The target is a polymerase nucleotidyl transferase domain-containing protein from Bacillota, and the sequence here may be just one domain of it. The binding site combines two helical stretches, which offer both hydrophobic and acidic side chains, with the N-terminal segment and nearby loops.

Target sequence: MQKQVYSIDEIRKIVTPIAKQHGVDKVFLFGSYARGDATPASDVDLYVDAPKLRGLFALGGLYADLEDALQKSIDVVTTGSLKYNKDKAFLENLRKDRVLLYELS

The binder is an antibody Fv, with this starting sequence: VH: EVQLVQSGAEVKKPGESLKISCKGSGYGFTYRPVGWVRQMPGKGLEWMGYILSLADLTRYSEKFKVQVTISADKSISTAYLQWSSLKASDTAMYYCARRPRRSGPDRGGFVWGQGTLVTVSS VL: DIVMTQTPLSLSVTPGQPASISCRSSQSVVANNGKTLLHWYLQKPGQSPQLLIYEASNRASGVPDRFSGSGSGTDFTLKISRVEAEDVGVYYCMQSFVITGTFGQGTKVEIK

Here is the predicted structure of the unmutated complex.
């Protein structure tokens, strides 16, 4: 029976070429996929560090390519959006749970 | 205009190999999964599997996992469905389909090829 | 796999009369962002399937307003307010909620 949940390796294979194409510095996986407790209903949660990606149009393009390729709902947080996040539990869980998918060499 | 154009109808004998094709145009072929759907005579649609050519990632329905090979050639935007040894029970219409978008104006819709009729008879 | 169950499997309709087709999924097809990933297709004789309704209730481009979709969670309905000769074919519901999507068995609609 084919699995209905991606492995981390599958997510990395999909994310890496897209991150390269968009000039992203780093991508981390977090949330249920990173913890290993994802279900078919789970979003793919991504933290993206892309200081060279400016504006909503550029970020929207990255988001669309990732969502089309993964064929799952995704949640993308950026380094810029994290500066304004005051949810300490969320920030601590992101720091603790994240798995590096891609880093610009 | 997004299009998927499939190779022509095939008449084969049991035991022969076959590779049918599906060429995509009008969209970012490598960024969108392309799947294959079987429709046996008088029957409904059965999902066989898909390929995301960007990552060389294939997923198969368990029913078809050992029966067919799905592949792609990114340089010509073409996906393939392949049998190493056909059986009479492989007689069917085969469609390729680009999987639905999750956002944007064409979300929820497959884009379908015209179908390839494969007939396998002794 | 998510099993999609259509009823009825066959429907014979007098021209101009309404038709209704039900689709039930074995589990919810609503994503965390609130989108319902349930779609309806029509396969006319000799043709590939064509999209009618996406995300449970949205008509695809060029689809007449006599077609409507409704439902939530696991129970969905396609309605044709007045069936025309060109509406004959097999109707399928399909979920794209999981990576390996699935189709319902199909509902054959005929004119009597």
């Amino acid at each position: 029976m084919q699995k209905q949940v991606y492995s981390i390796d599958e997510i990395r294979k999909i994310v890496t070429p897209i991150a390269k194409q968009h000039g992203v510095d780093k991508v981390f996986l977090f949330g249920s996929y990173a913890r290993g407790d994802a279900t078919p209903a789970s979003d793919v949660d991504l933290y993206v560090d892309a200081p060279k990606l400016r504006g909503l149009f550029a970020l929207g393009g990255l988001y669309a390519d990732l969502e089309d390729a993964l064929q799952k709902s995704i949640d993308v947080v950026t380094t810029g959006s994290l500066k304004y996040n005051k949810d300490k539990a969320f920030l601590e869980n992101l720091r603790k749970d994240r798995v590096l998918l891609y880093e610009l060499s | 205009e997004v299009q998927l154009v499939q190779s022509g109808a095939e008449v084969k004998k049991p035991g022969e190999s076959l590779k049918i094709s599906c060429k995509g145009s009008g969209y970012g072929f490598t960024y969108r999964p392309v799947g294959w759907v079987r429709q046996m005579p008088g029957k409904g649609l059965e999902w066989m599997g898909y390929i995301l050519s960007l990552a060389d990632l294939t997923r198969y329905s368990e029913k078809f996992k050992v029966q067919v090979t799905i592949s792609a050639d990114k340089s010509i935007s073409t996906a393939y469905l392949q049998w190493s040894s056909l059986k009479a029970s492989d007689t069917a219409m085969y469609y390729c389909a680009r999987r639905p978008r999750r956002s944007g104006p064409d979300r929820g819709g497959f884009v379908w090829g015209q179908g390839t009729l494969v007939t396998v008879s002794s | 796999d998510i099993v999609m169950t259509q009823t009825p499997l066959s429907l014979s309709v007098t021209p101009g009369q309404p038709a209704s087709i039900s689709c039930r999924s074995s589990q919810s097809v609503v994503a965390n962002n609130g989108k319902t990933l349930l779609h309806w297709y029509l396969q006319k004789p000799g043709q590939s399937p064509q999209l009618l309704i996406y995300e449970a209730s949205n008509r695809a481009s060029g689809v007449p307003d006599r077609f409507s979709g409704s439902g939530s969670g696991t129970d969905f309905t396609l309605k044709i307010s007045r069936v025309e000769a060109e509406d004959v074919g097999v109707y399928y519901c399909m979920q794209s909620f999981v990576i390996t999507g699935t189709f319902g068995q199909g509902t054959k609609v005929e004119i009597k």

Heavy-chain residues carry the prefix H:, light-chain residues L:, and target residues none. Numbering runs sequentially along each chain and follows no antibody scheme. Every structure here is predicted, and every verdict on binding is computed from those structures rather than measured. Each design makes one swap in the template, meaning the best design so far.

## Design 1: H:R102K

In CDR-H3, H:Arg102 lies against Glu67, Gln71 and Lys72 and hydrogen-bonds to Ser73. What happens to binding if we go with lysine?

Prediction: Very little; it is roughly unchanged, and we keep the template.

Lysine touches the same neighbours but gives up the bond to Ser73, which suggests that this bond contributes little.

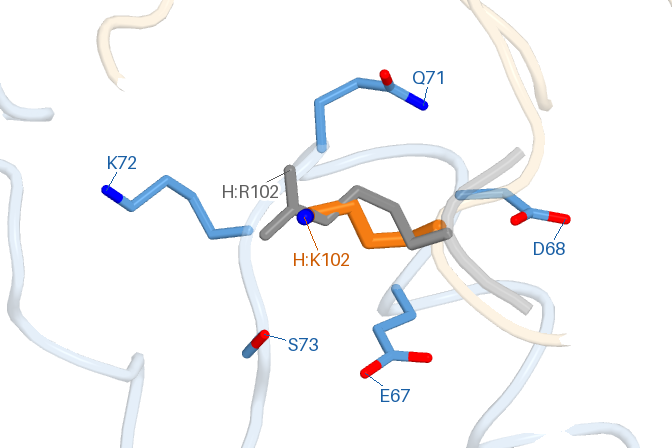
H:R102K beside Glu67, Gln71, Lys72 and Ser73, with the old side chain gray, the new one orange and target residues blue. Here and below, any dashes link polar atoms that lie close in one sampled model; the discussion ignores those that don't recur across predictions.

## Design 2: L:T100Q

L:Thr100, in CDR-L3, only grazes Gln2 and Gln4. Is the longer glutamine likely to strengthen binding?

Prediction: No, it is probably neutral, so threonine stays.

Glutamine reaches Met1, and its backbone hydrogen-bonds to Gln4. Chain ends are often mobile, so extra contact there may be worth little.

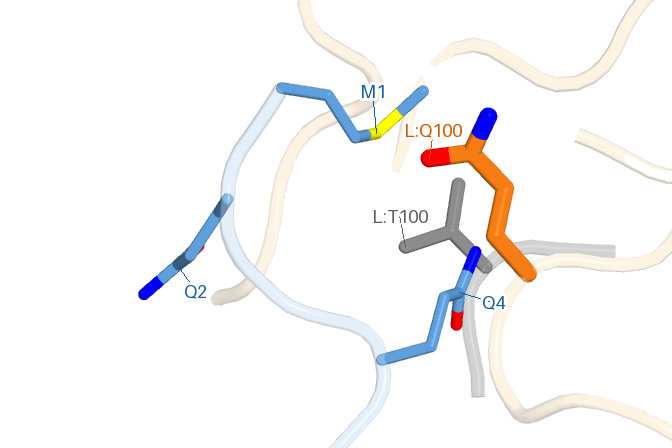
L:T100Q with the target's Met1, Gln2 and Gln4.

## Design 3: H:L54N

H:Leu54, in CDR-H2, rests on the hydrophobic pair Pro17 and Ile18. Is binding impaired by a polar asparagine?

Prediction: No, it is preserved, though the swap is not carried forward.

Asparagine keeps Pro17 and lets go of Ile18. Elsewhere, H:Tyr31 gains a backbone-to-backbone hydrogen bond with Ala69, while H:Arg32 loses its salt bridge to Asp68. These changes may roughly cancel.

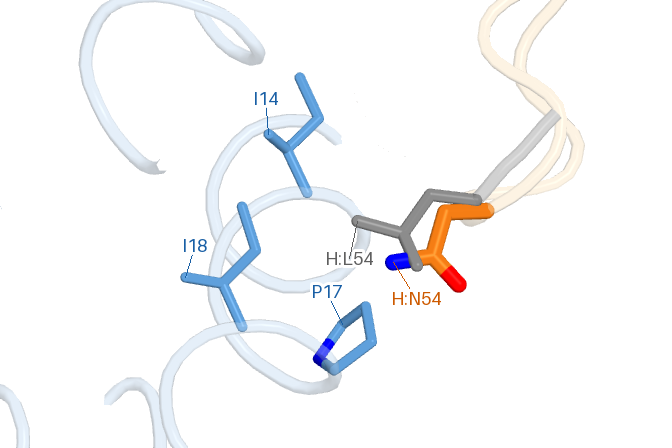
H:L54N near the target's Ile14, Pro17 and Ile18.

## Design 4: H:L57N

Further along CDR-H2, H:Leu57 leans on Glu10 and Ile14. Does the same swap to asparagine weaken binding here?

Prediction: Yes, by a wide margin. The template stands.

The variant cannot be placed reliably on the target, so we have no new contacts to read. A plausible explanation is that Ile14 needs a hydrophobic partner, and asparagine would bury a polar amide against it instead.

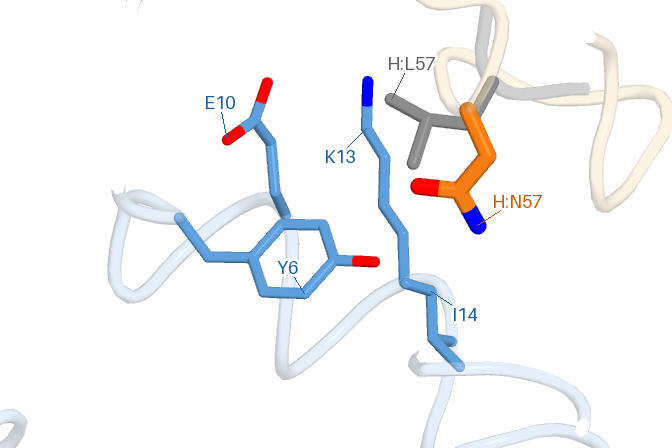
H:L57N laid onto the template's pose, beside Tyr6, Glu10, Lys13 and Ile14.

## Design 5: H:A55D

In the same loop, the small H:Ala55 sits against Lys13 and Ile14. Which binds more strongly, an aspartate variant or the template?

Prediction: The template, by far, so alanine stays.

Again, no trustworthy bound arrangement emerges. You might expect aspartate to pair with Lys13, but it probably crowds a close fit and forces a charge against hydrophobic Ile14.

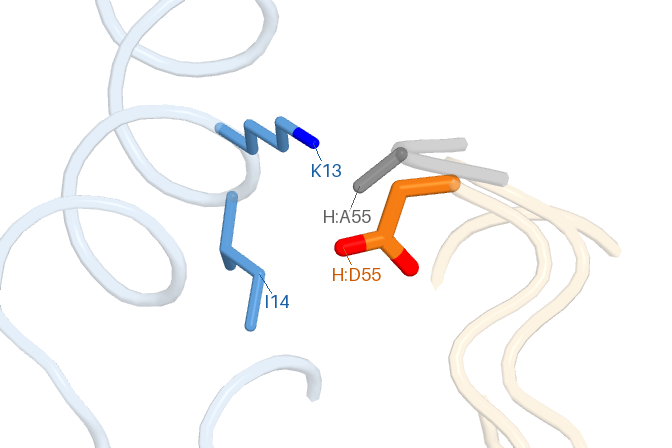
H:A55D with the target's Lys13 and Ile14.

## Design 6: L:I99L

L:Ile99, in CDR-L3, contacts Tyr6 and Lys72. What happens to binding if we use its isomer, leucine?

Prediction: It improves, and this design becomes the template.

Leucine keeps both neighbours and adds a hydrogen bond from its backbone to Gln4. Moving the side-chain branch away from the backbone may let the loop settle better in this particular setting.

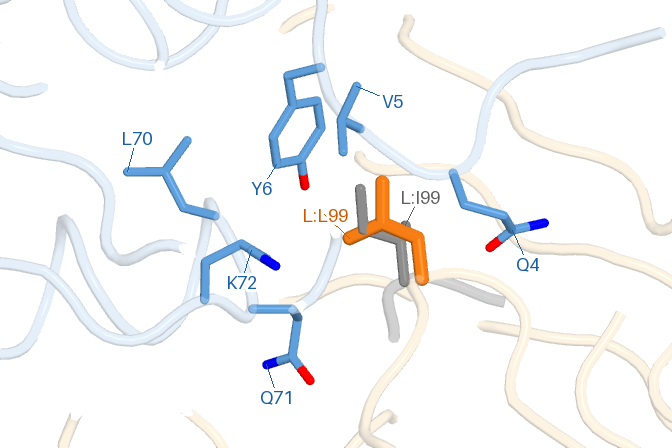
L:I99L among the target's Gln4, Val5, Tyr6 and Lys72.

## Design 7: L:L99F

L:Leu99 now touches Tyr6 and Lys72, with its backbone bonded to Gln4. Is a larger hydrophobic residue, phenylalanine, likely to strengthen binding?

Prediction: No, it probably weakens it. We keep leucine.

The ring meets Gln71 in place of those partners. L:Val98 and L:Thr100 also lose their hold on Gln4, and L:Asn33 loses a hydrogen bond to Ser73. The extra bulk seems to unseat the surrounding light-chain loops.

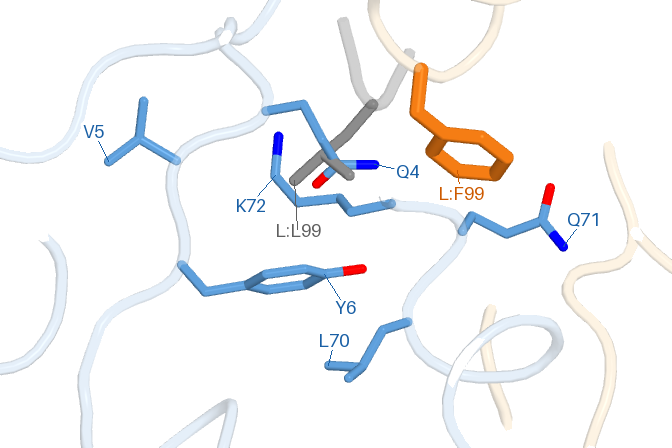
L:L99F with the target's Gln4, Tyr6, Gln71 and Lys72.

## Design 8: L:F97N

Also in CDR-L3, L:Phe97 covers Pro40 and Ala41 in a target loop. Is binding impaired by asparagine here?

Prediction: Yes, it is impaired, and phenylalanine stays.

Asparagine hardly reaches Pro40. L:Asn32 gains contact and a hydrogen bond with Asp43, while L:Asn33 loses its bond to Ser73. Aromatic rings stack well against proline, and the new polar contact apparently cannot replace that nonpolar cover.

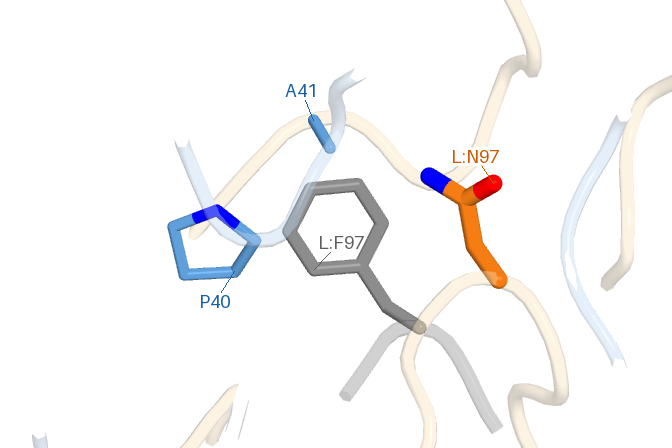
L:F97N beside the target's Pro40 and Ala41.

## Design 9: H:Y31K

In the current template, H:Tyr31 of CDR-H1 touches Ile18 and hydrogen-bonds to Gln21. Does swapping it for lysine weaken binding?

Prediction: No, it strengthens it, and we carry the swap forward.

Lysine lies along Asp65 and forms a salt bridge with it, while H:Arg101 settles against Asp68. A flexible positive side chain probably suits this acidic helix well enough to outweigh the lost tyrosine contacts.

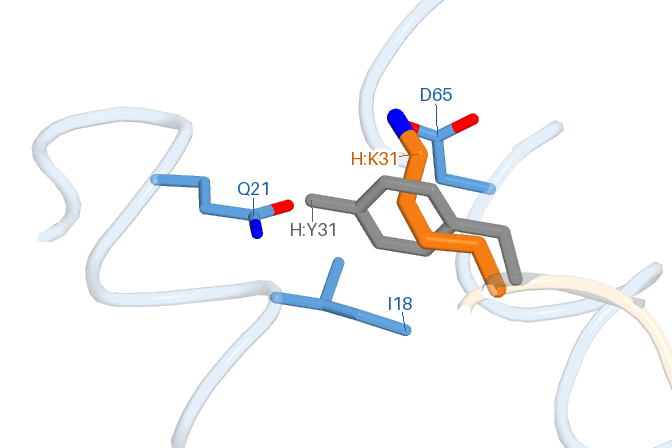
H:Y31K with the target's Ile18, Gln21 and Asp65.

## Design 10: H:R32L

Next door, H:Arg32 rests against Asp68 and forms a salt bridge with it. Rank a leucine variant against the template: which binds more strongly?

Prediction: The variant appears stronger and becomes the template.

Leucine still touches Asp68, without the salt bridge, and L:Leu99 and L:Thr100 lose their hydrogen bonds to Gln4. These contacts do not explain the gain. Perhaps, with H:Lys31 adjacent and H:Arg101 already paired with Asp68, removing arginine eases a crowding of positive charge.

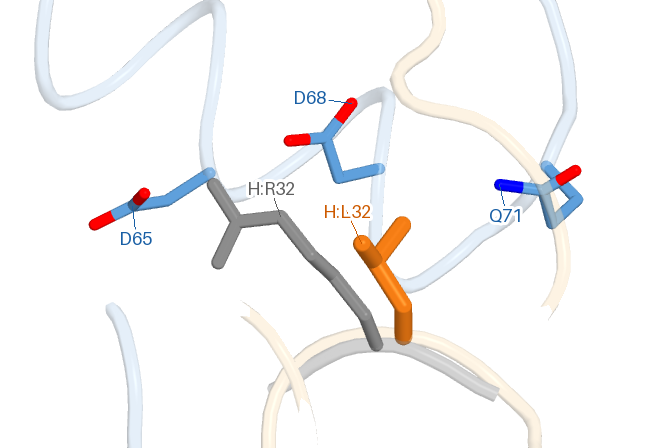
H:R32L near the target's Asp65, Asp68 and Gln71.

## Design 11: L:L99I

In this template, L:Leu99 nestles against Val5 and Tyr6. What happens to binding if we return to isoleucine?

Prediction: It stays about the same, and leucine is retained.

Isoleucine touches Gln71 instead, and H:Leu57 loses contact with Glu10. Leucine's earlier advantage therefore seems to depend on context. It may have involved the backbone bond to Gln4, which this template already lacks.

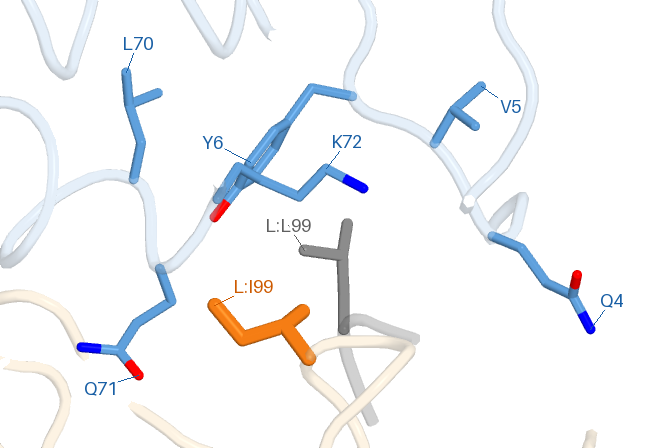
L:L99I among the target's Gln4, Val5, Tyr6 and Gln71.

## Design 12: H:Y50W

H:Tyr50, in CDR-H2, just brushes Tyr6. Is the bigger ring of tryptophan likely to strengthen binding?

Prediction: No, it is probably neutral. The template is unchanged.

Tryptophan finds no consistent contact with the target, so its added surface apparently goes unused.

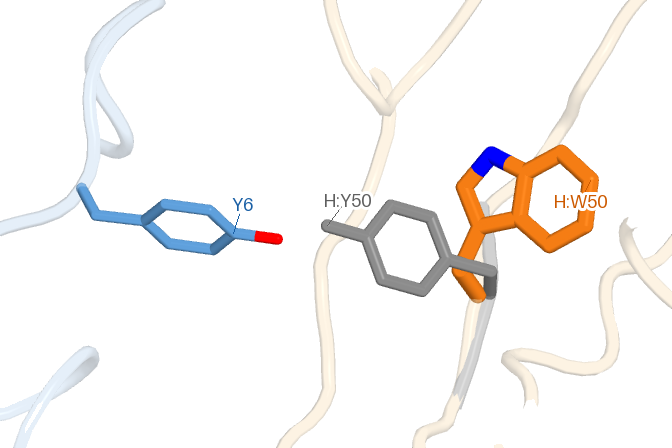
H:Y50W with the target's Tyr6.

## Design 13: H:Y27F

H:Tyr27, in CDR-H1, hydrogen-bonds to Asp65. Is binding impaired by phenylalanine, which lacks the hydroxyl?

Prediction: No, it is preserved. With nothing gained, tyrosine stays.

The bond disappears, and the ring makes no lasting contact with the target. That bond seems dispensable, perhaps because Asp65 also has H:Lys31 as a partner.

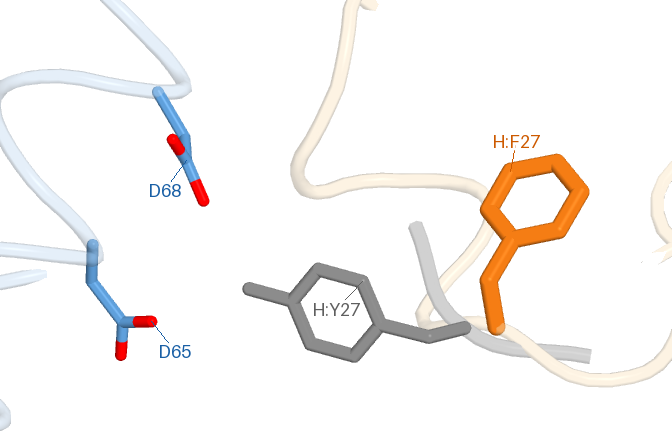
H:Y27F with the target's Asp65 and Asp68.

## Design 14: H:G104P

H:Gly104, in CDR-H3, has no stable contact with the target. Does proline here weaken binding?

Prediction: Yes, it does, so we keep glycine.

Proline only skims Glu67, but the interface rearranges. H:Arg102 gains contact with Ala64 and a salt bridge to Asp65, and H:Arg99 hydrogen-bonds to Gln71. Meanwhile, hydrogen bonds involving backbone atoms are lost between H:Arg59 and Lys3, H:Tyr60 and Gln2, and H:Pro100 and Gln71. Glycine probably permits a loop shape that rigid proline cannot adopt.

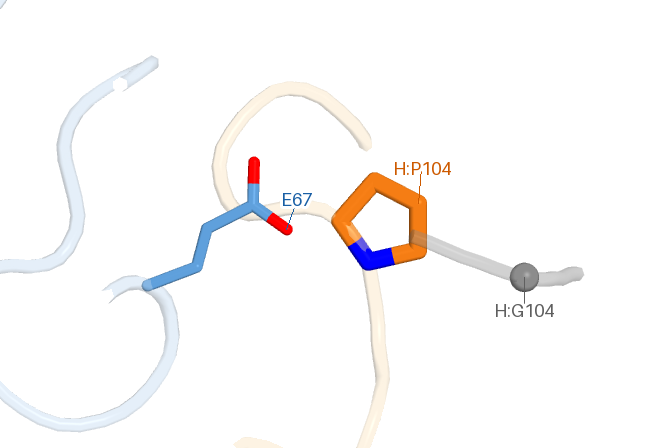
H:G104P near the target's Glu67, with the old binder laid onto the new pose.

## Design 15: H:R102N

H:Arg102 still lies against Glu67, Gln71 and Lys72 and hydrogen-bonds to Ser73, while its backbone bonds to Asp68. Which binds more strongly, the template or a variant with a short, uncharged asparagine?

Prediction: Neither; they look equivalent, and arginine stays.

Asparagine keeps the backbone bond to Asp68, touches Glu67 and hydrogen-bonds to that residue's backbone. Arginine's other contacts go, as does the bond from H:Tyr60 to Gln2. Taken with the lysine variant, this suggests that neither length nor charge is essential here.

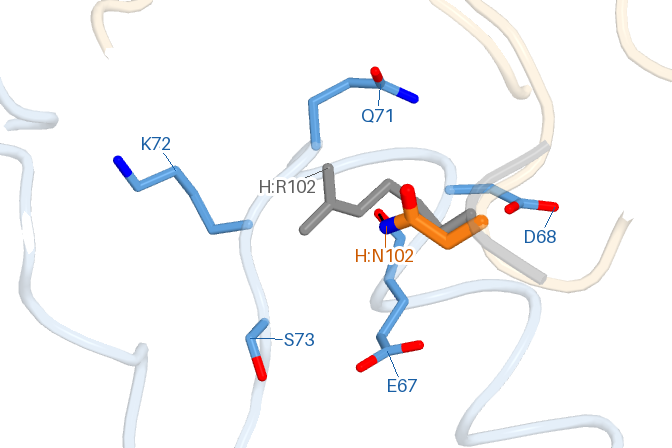
H:R102N among the target's Glu67, Asp68, Gln71, Lys72 and Ser73.

## What this target wants

The best design is Design 10, which combines L:I99L, H:Y31K and H:R32L. Its predicted binding is far better than that of the start, and its interface is modelled with confidence.

Final sequence: VH: EVQLVQSGAEVKKPGESLKISCKGSGYGFTKLPVGWVRQMPGKGLEWMGYILSLADLTRYSEKFKVQVTISADKSISTAYLQWSSLKASDTAMYYCARRPRRSGPDRGGFVWGQGTLVTVSS VL: DIVMTQTPLSLSVTPGQPASISCRSSQSVVANNGKTLLHWYLQKPGQSPQLLIYEASNRASGVPDRFSGSGSGTDFTLKISRVEAEDVGVYYCMQSFVLTGTFGQGTKVEIK

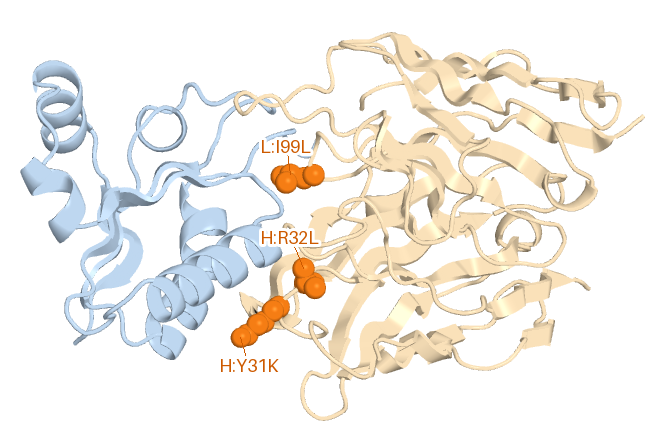
The whole final complex, with the target pale blue, the binder pale orange and the side chains that differ from the start as orange spheres.

The predictions favor nonpolar cover in two places. Over Ile14, they want leucine at H:57 and a small alanine at H:55. Over Pro40 and Ala41, they prefer the aromatic ring of L:Phe97 to a short polar side chain. At L:99, they favor a medium-sized aliphatic residue, with leucine matching or beating isoleucine.

Along the acidic helix, they favor selectively placed charge: lysine at H:31 to pair with Asp65, but leucine over arginine beside it at H:32. The modelled interface also includes salt bridges from H:Arg101 to Asp68 and from H:Arg59 to Glu10, although no swap tests them.

Positions H:27, H:50, H:54, H:102 and L:100 tolerate the swaps tried, without predicted gain. The predictions argue against a bulky ring at L:99, proline at H:104, asparagine at L:97 and, above all, aspartate at H:55 or asparagine at H:57, where the binder meets Ile14.